# Fitting an antibody to a charged face of uS10

How does a binder grip a surface where lysine, arginine and acidic side chains lie among prolines, leucine and phenylalanines? Charges and backbone groups need partners to replace the water they lose, while nonpolar patches need a close fit. Here an antibody Fv faces that problem on a small ribosomal subunit protein uS10 domain-containing protein from Apansporoblastina. Every structure and outcome below is a computed prediction, not a measurement.

Target sequence: MSTVVDKKEEIPTIDLGEVRNITITLSGTDRKIMNKFSKEFYDFIQKFDPSAKEPVILPTAEAVFTTRKSPCGNGTATFSKHTLRVFQRKFDLTAHDKNITRVAEFLKNSTIDAQLKVNF

Starting design: VH: EVQLQQSGAELVRAGSSVKMSCKASGYTFTKYYMNWVKQRPGQGLEWIGYIYPGNGNTKYNEKFKGKTTLTVDKSSSTAYMQLRSLTSEDSAVYFCARSYGPYIAGILLYWGQGTTLTVSS VL: DISMTQGTSSLSARLGDRVTISCRASQDILNDLNWYQQKPDGTVSLLIYYAKHLKSGVPSRFSGSGSGTDYSLTISTLEQEDIATYFCQQDYGLSTTFGGGTKLEIK

Co-folded model of the target and the binder:
């Protein structure tokens, strides 16, 4: 008895489009918001890609700059150090075009900056 | 043909636990989501969660977190649902339902016959 | 969670009637809506997916319509075998939810 038939892999083909690999990079300056959104987004994409891996935590981008507190240069100068941190998370998923559209909508409705790249 | 054969009716005491099964045949068990759905007598359907047998990943309706554990045995192509700390609110028919496709978790194509759970005081 | 409301819990119609069952979502679900039939013996089957697409083998008298928050299931010519409870389901959100069901009876 054969256990492999075409309908085991039956997927609604009408209006779903092709299966594509996409990469999504999330960026933000608030670690707490990034962690919460990343968890929600990971839970969301698993419904479209059962093999989706946990996001890759990319190195935090830091920009350090110094401003002068005292404009007067007589004697000693005082400086304030400022650090801007950008937290990034990378997601890879495989999904139908319709579901990619749904993913893009999920990201558009969030306050997190997201870049979506379709890999051909 | 695809079949989902669920375990038989259960009568259990409040406060105890129960584990019911859903044996799948006719397809590659590891490639499709297995969902679980609750139906109280004379009531509608309520989604409990799913498990992807290929890697064991689960997603639960928040209402059922802590109450429910979903597992699979890949060697027997069987999905399991455990309910703990049973109350009368858990008396219902429980269905397993297989997803339409590997990239579509929530379109429920094939349904088991249901398992009736009765919780007595 | 996205709530799904079926405005009528019970509906009676005559054989041959055109029957429409409504379903409303608490937010736009972008056609991520499915319809299921539960026969009196408890058997559940998929009828329609993505709001409008008939599952293979479902009679052509069934059709789905709607968009946004408002959706409908229509049976063009009611037959005896259509006695069942009909559920809508959204799969747009993080969790999937069902409507309360509409029990269809023949009078």
């Amino acid at each position: 008895m054969s256990t492999v038939v075409d309908k085991k892999e039956e997927i609604p083909t009408i209006d779903l489009g092709e299966v594509r690999n996409i990469t999504i990079t999330l960026s933000g300056t608030d670690r707490k918001i990034m962690n919460k959104f990343s968890k929600e987004f990971y839970d969301f994409i698993q419904k479209f890609d059962p093999s989706a891996k946990e996001p890759v935590i990319l190195p935090t981008a830091e920009a350090v700059f110094t401003t002068r507190k005292s404009p007067c240069g007589n004697g000693t100068a005082t400086f304030s150090k400022h650090t801007l941190r950008v937290f990034q998370r990378k997601f890879d998923l495989t999904a139908h075009d319709k579901n990619i559209t749904r993913v893009a909508e999920f990201l558009k409705n969030s306050t997190i900056d997201a870049q979506l790249k379709v890999n051909f | 043909e695809v079949q989902l054969q669920q375990s038989g009716a259960e009568l259990v005491r409040a406060g105890s636990s129960v584990k019911m099964s859903c044996k799948a045949s006719g397809y590659t068990f590891t490639k499709y989501y297995m969902n679980w759905v609750k139906q109280r007598p004379g009531q509608g359907l309520e989604w409990i969660g799913y498990i992807y047998p290929g890697n064991g990943n689960t997603k639960y309706n928040e209402k059922f977190k802590g109450k429910t554990t979903l597992t699979v045995d890949k060697s027997s192509s069987t999905a399991y649902m455990q309910l703990r700390s049973l109350t009368s609110e858990d008396s219902a028919v429980y269905f397993c339902a297989r997803s339409y496709g590997p990239y579509i978790a929530g379109i429920l194509l094939y349904w088991g016959q249901g398992t009736t759970l009765t919780v007595s005081s | 969670d996205i709530s799904m409301t079926q405005g009528t819990s019970s509906l009676s119609a005559r054989l041959g009637d055109r029957v429409t069952i409504s379903c409303r979502a608490s937010q736009d679900i972008l056609n991520d809506l499915n319809w299921y039939q539960q026969k009196p013996d408890g058997t559940v089957s998929l009828l329609i997916y993505y709001a409008k697409h008939l599952k293979s083998g479902v009679p052509s008298r069934f059709s789905g319509s709607g968009s946004g928050t408002d959706y409908s299931l229509t049976i063009s010519t009611l037959e005896q075998e259509d006695i069942a409870t009909y559920f809508c389901q959204q799969d747009y959100g993080l969790s999937t939810t069902f409507g309360g069901g509409t029990k269809l009876e023949i009078k």

Binder residues are marked VH or VL and numbered sequentially along each chain, not by an antibody scheme. Each step is compared with the baseline, the best design so far.

## 1. VH Y33F

VH Y33 hydrogen-bonds to the backbone of target Q46 and K47 and rests against K47 and P50. Would VH Y33F make a stronger or a weaker candidate?

Neither; it is predicted to be equivalent, and the baseline stays. Phenylalanine keeps the packing without the hydrogen bonds, suggesting that the hydroxyl adds little overall.

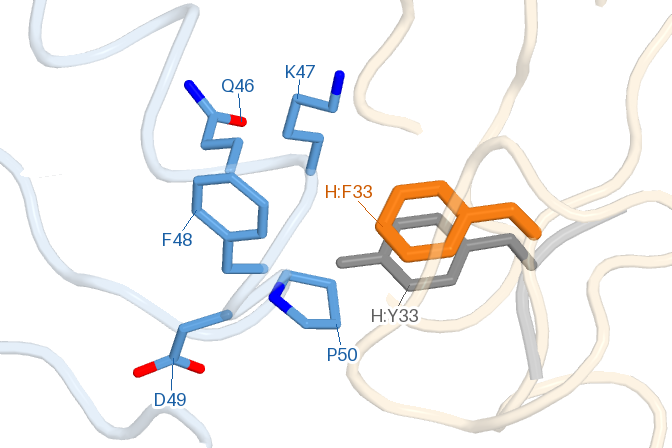
VH Y33F beside target Q46 to P50, with the old side chain gray, the new one orange and target residues blue. Only one of the repeated predictions is pictured each time, with dashes for its possible hydrogen bonds; the text counts only contacts that most of the models share.

## 2. VH N55Y

VH N55 hydrogen-bonds to the backbone of target P50. What does VH N55Y do to predicted engagement?

Probably nothing, so asparagine stays. Tyrosine lies against target P50 and S51, perhaps offsetting both the lost bond and VH Y103's lost contact with target V19 and F48.

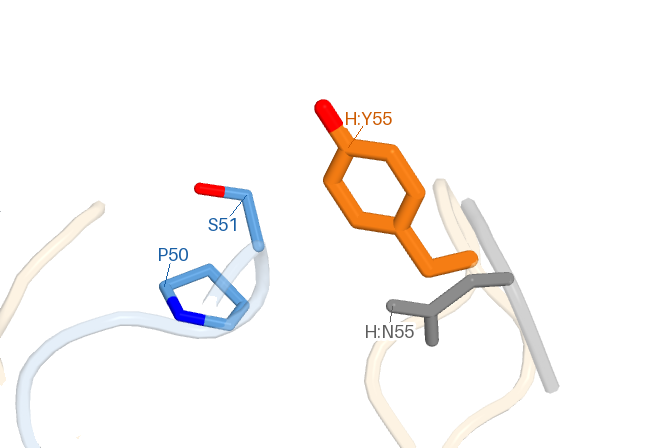
VH N55Y with target P50 and S51.

## 3. VH Y52W

VH Y52 leans on target P50. True or false: VH Y52W would outperform the baseline?

False; the two are predicted to tie, and tyrosine stays. Tryptophan meets the same proline, so its larger ring apparently finds nothing more to grip.

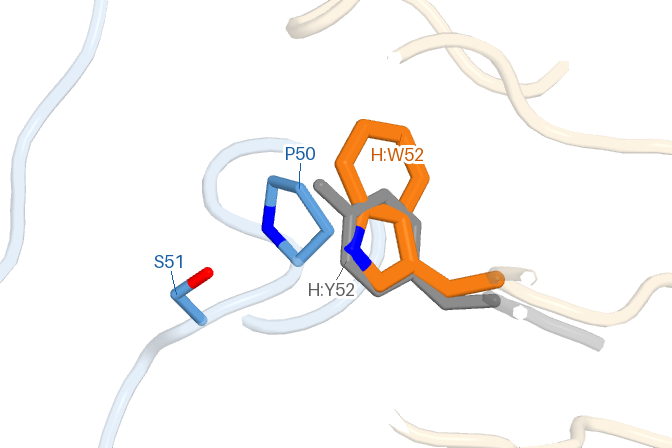
VH Y52W with target P50 and S51.

## 4. VH Y33V

VH Y33 still bonds to the backbone of target Q46 and K47 and covers K47 and P50. Does modelled binding survive VH Y33V intact?

Yes, and it improves, making this the baseline. Valine touches only target P50. VH Y50 now bonds to the backbone of target Q46, VH Y52 reaches target S51 and VH Y103 reaches target D49, although VH N55 and Y103 give up other contacts. Since phenylalanine was neutral, removing the ring may be what lets the neighbors settle better.

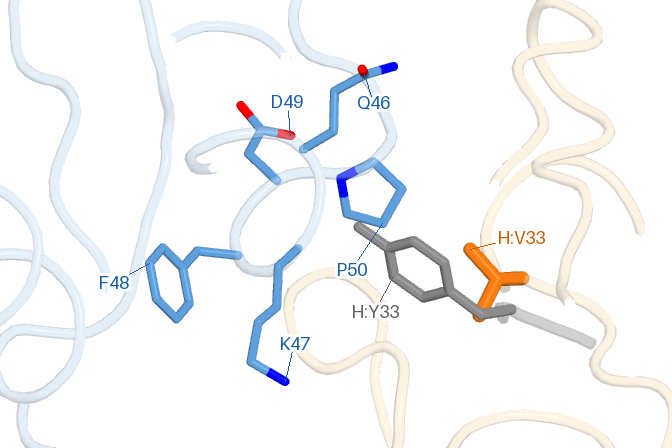
VH Y33V with target Q46 to P50.

## 5. VH G26D

VH G26, in CDR-H1, has no lasting contact with the target. Is VH G26D likely to strengthen binding?

No, it is predicted to be neutral and is dropped. Aspartate also finds no partner, probably because it lies outside the interface.

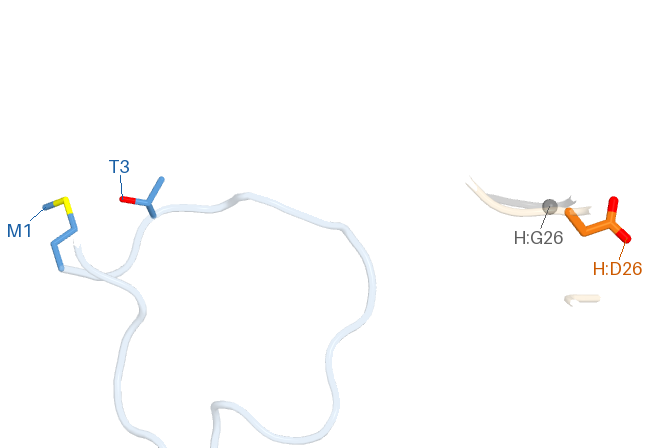
VH G26D with target M1 and T3.

## 6. VH T28K

VH T28, in the same loop, also lacks a steady target partner. Is the design a worse binder after VH T28K?

No, it is expected to bind about the same, and threonine stays. Lysine engages nothing either, and VH Y50 loses its bond to target Q46 at no evident cost.

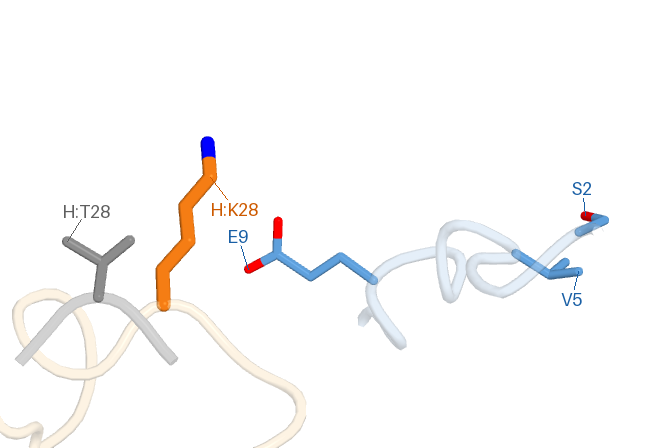
VH T28K with target S2, V5 and E9.

## 7. VH L108F, VL L30S and VL T96D

VL L30 grazes target K98, while VH L108 and VL T96 make no persistent target contact. Would VH L108F, VL L30S and VL T96D together give a stronger or a weaker candidate?

Stronger, by prediction, and all three enter the baseline. VL D96 forms a salt bridge with target K47, VL S30 still grazes target K98, and VH F108 stays out of contact. VH N55 and N57 gain bonds to the backbone of target S51 and A52, respectively. The new charge pair is a plausible cause, but no mutation is tested alone.

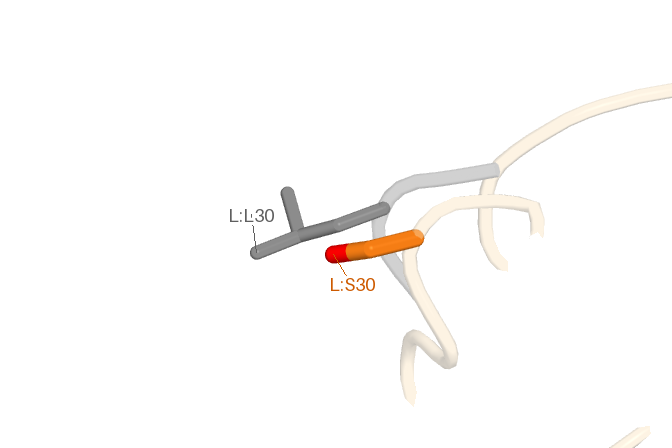
VL L30S, with no target residue near enough to draw.

## 8. VH Y52R

VH Y52 now lies against target P50 and S51. What is the predicted consequence of VH Y52R?

Probably much weaker engagement, so it is rejected. Arginine touches the same residues, but VH N55 loses its bond to target S51 and VH Y100 leaves target E10, while VL gains contacts with target K98 and R102. A flexible, charged side chain may be a poor substitute for a ring against proline.

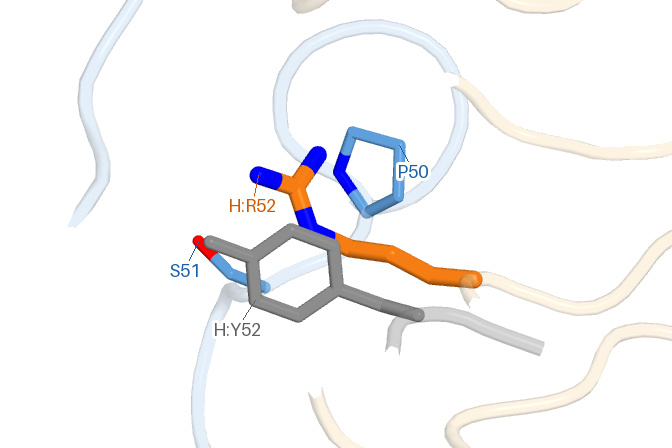
VH Y52R with target P50 and S51.

## 9. VH G101S

VH G101, in CDR-H3, has no regular target contact. True or false: VH G101S would outperform the baseline?

False; it is predicted to underperform, and glycine stays. Serine brushes target I11 and H96. VL again gains contacts, but VH loses its bonds to target S51 and A52 and its packing on D49. The loop may need glycine's small size or flexibility.

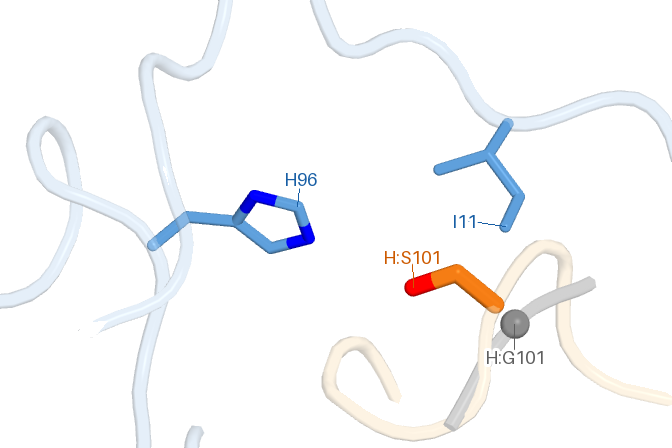
VH G101S with target I11 and H96.

## 10. VH Y52H

VH Y52 still covers target P50 and S51. Does predicted binding survive VH Y52H?

Yes, intact but no better, so tyrosine remains. Histidine keeps those contacts, and VL Y50 gains one with target K98. Alongside the tryptophan and arginine results, this suggests that an aromatic ring matters more than its size.

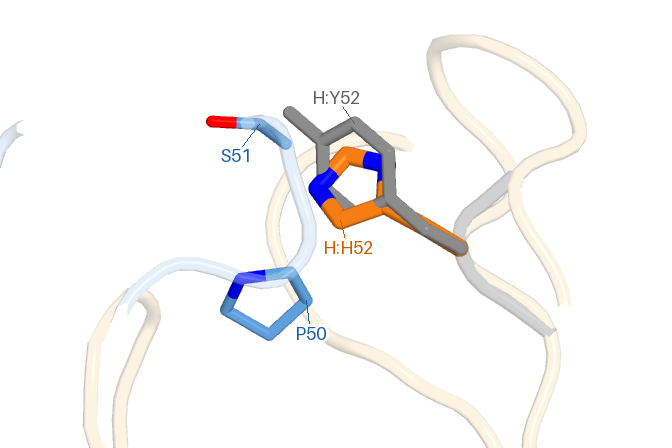
VH Y52H with target P50 and S51, the old binder overlaid on the new pose.

## 11. VH P102L

VH P102, in CDR-H3, only skims target P50. Is VH P102L likely to strengthen binding?

Yes, the prediction improves, and this becomes the baseline. Leucine settles against target P50 and S51, VH K59 meets target K47, and the VL S30 backbone bonds to target K98. The longer nonpolar side chain probably fills space that proline leaves open.

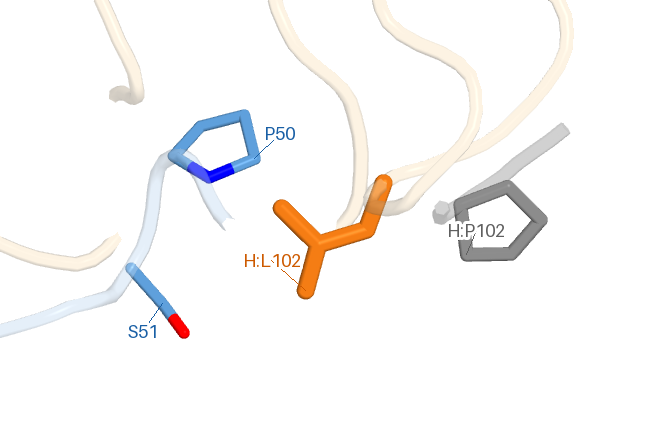
VH P102L with target P50 and S51.

## 12. VH G26D

VH G26 remains without a target partner in the updated baseline. Does VH G26D make this design a worse binder?

No, computed binding is about the same, and glycine stays. Aspartate again makes no stable contact, and a new bond from VH T28 to the backbone of target V4 brings no evident benefit.

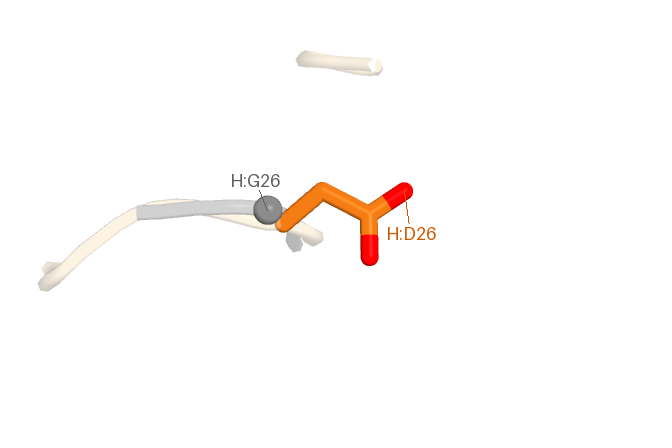
VH G26D, with no target residue near enough to draw.

## 13. VH T28I, VH A105F and VL G93R

VH T28 has no steady contact, VH A105 lightly touches target K47 and P50, and the VL G93 backbone bonds to target K47. Would VH T28I, VH A105F and VL G93R give a stronger or a weaker candidate?

Far weaker, by prediction, and none is kept. VH I28 engages nothing, VH F105 presses on target K47 through P50, and VL R93 meets target F44 but loses the K47 bond. CDR-H2 contacts with target Q46 and S51 rearrange. Crowding around target K47 is plausible, though no single mutation can be blamed.

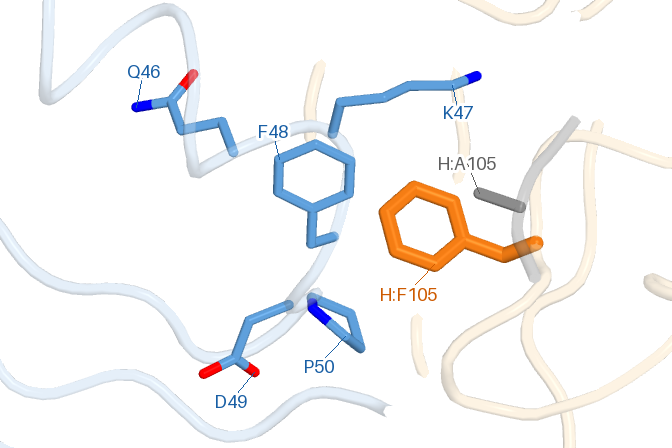
VH A105F with target Q46 to P50.

## 14. VH Y50S

VH Y50 bonds to the backbone of target Q46 and sits against P50. What should VH Y50S do to engagement?

It is predicted to weaken it, so tyrosine stays. Serine seems too short to reach the target. Nearby, VH N57 loses its bonds to the backbone of target P50 and A52, and VH N55 switches from target S51 to P50.

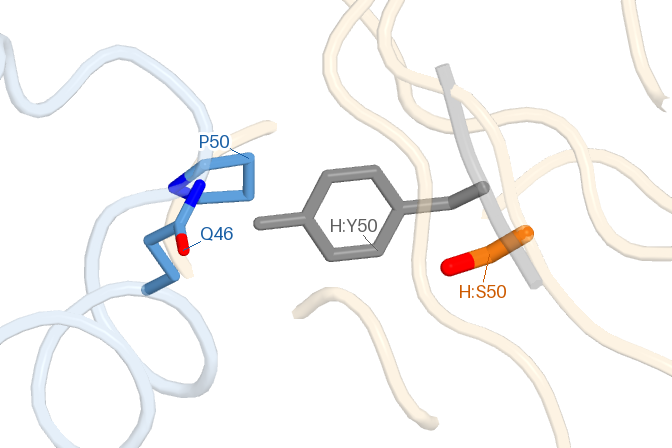
VH Y50S with target Q46 and P50.

## 15. VL Y92R

VL Y92 lies along target R102 and bonds to it through its own backbone. True or false: VL Y92R would outperform the baseline?

False; a tie is predicted, and the baseline stands. Arginine keeps both interactions despite bringing like charges together, while other VL contacts with target D15, L16 and K98 lapse. The backbone bond may matter more here than the side chain.

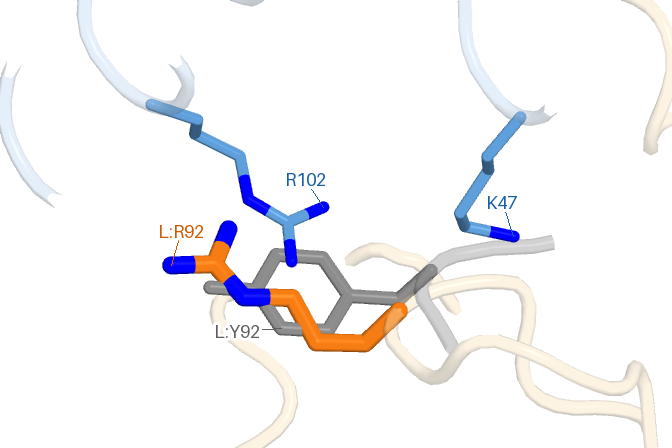
VL Y92R with target K47 and R102.

## 16. VH A105Q

VH A105 makes only glancing contact with target K47 and P50. Does modelled binding survive VH A105Q?

Yes, essentially unchanged, so alanine stays. Glutamine hydrogen-bonds to target K47, but that lysine loses its packing with VH K59 and its bond to the VL D91 backbone. The gain and losses may cancel.

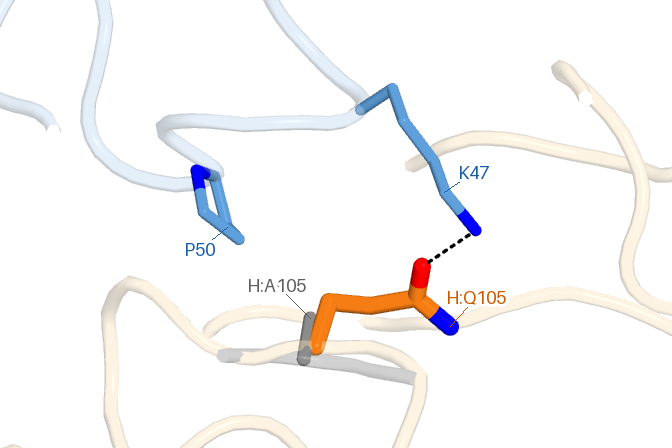
VH A105Q with target K47 and P50.

## 17. VH G26N, VL G93S and VL L94Y

VH G26 has no lasting contact, the VL G93 backbone bonds to target K47, and VL L94 rests on target F44. Are VH G26N, VL G93S and VL L94Y likely to strengthen binding?

No, together they are predicted to weaken it and are discarded. VH N26 brushes target V5, and both VL positions keep their contacts. However, VH K59 slips off target K47 and VL S30 loses its bond to target K98. The contacts do not reveal which mutation is responsible.

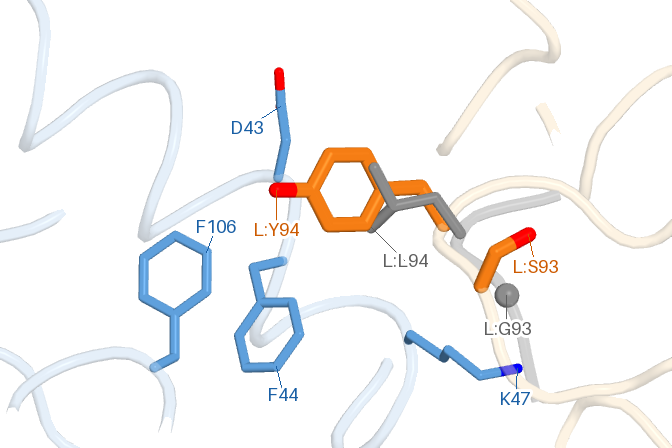
VL L94Y and VL G93S with target D43, F44, K47 and F106.

## What this target wants

The best design emerges from step 11 and is predicted to bind far better than the start. It carries VH Y33V, P102L and L108F, with VL L30S and T96D.

Final design: VH: EVQLQQSGAELVRAGSSVKMSCKASGYTFTKYVMNWVKQRPGQGLEWIGYIYPGNGNTKYNEKFKGKTTLTVDKSSSTAYMQLRSLTSEDSAVYFCARSYGLYIAGIFLYWGQGTTLTVSS VL: DISMTQGTSSLSARLGDRVTISCRASQDISNDLNWYQQKPDGTVSLLIYYAKHLKSGVPSRFSGSGSGTDYSLTISTLEQEDIATYFCQQDYGLSDTFGGGTKLEIK

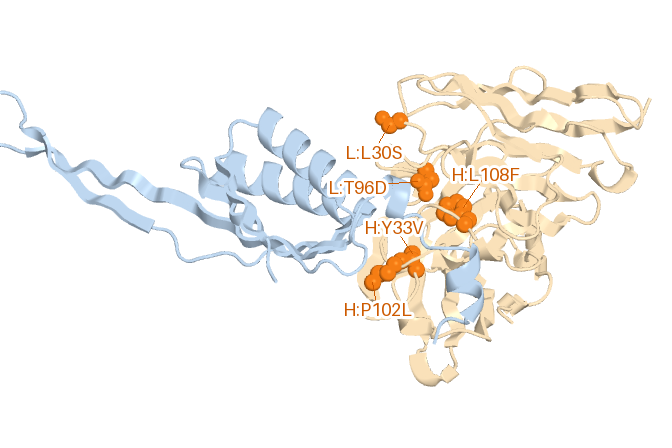
The final complex, with the target pale blue, the binder pale orange and side chains that differ from the start as orange spheres.

Around target P50 and S51, the predictions favor fitted packing: a small valine at VH 33, tyrosine at VH 50, an aromatic ring at VH 52 and leucine at VH 102. VH N55 and N57 add bonds to the target backbone, although tyrosine is tolerated at VH 55 in the starting design.

The favored design pairs target K47 with VL D91 and D96, target K98 with VL D32, and target D43 with VH K59. VH Y100, Y103 and I104 extend the packing toward target I11, V19 and L16, and VL L94 covers target F44. None of these positions is tested in isolation.

The predictions argue against arginine at VH 52 and serine at VH 50 or 101. Both combinations that replace VL G93 also lose ground, so keeping that glycine is prudent, though its own role is unproven. Adding charge at VH 26, VH 28 or VL 92 offers no predicted gain.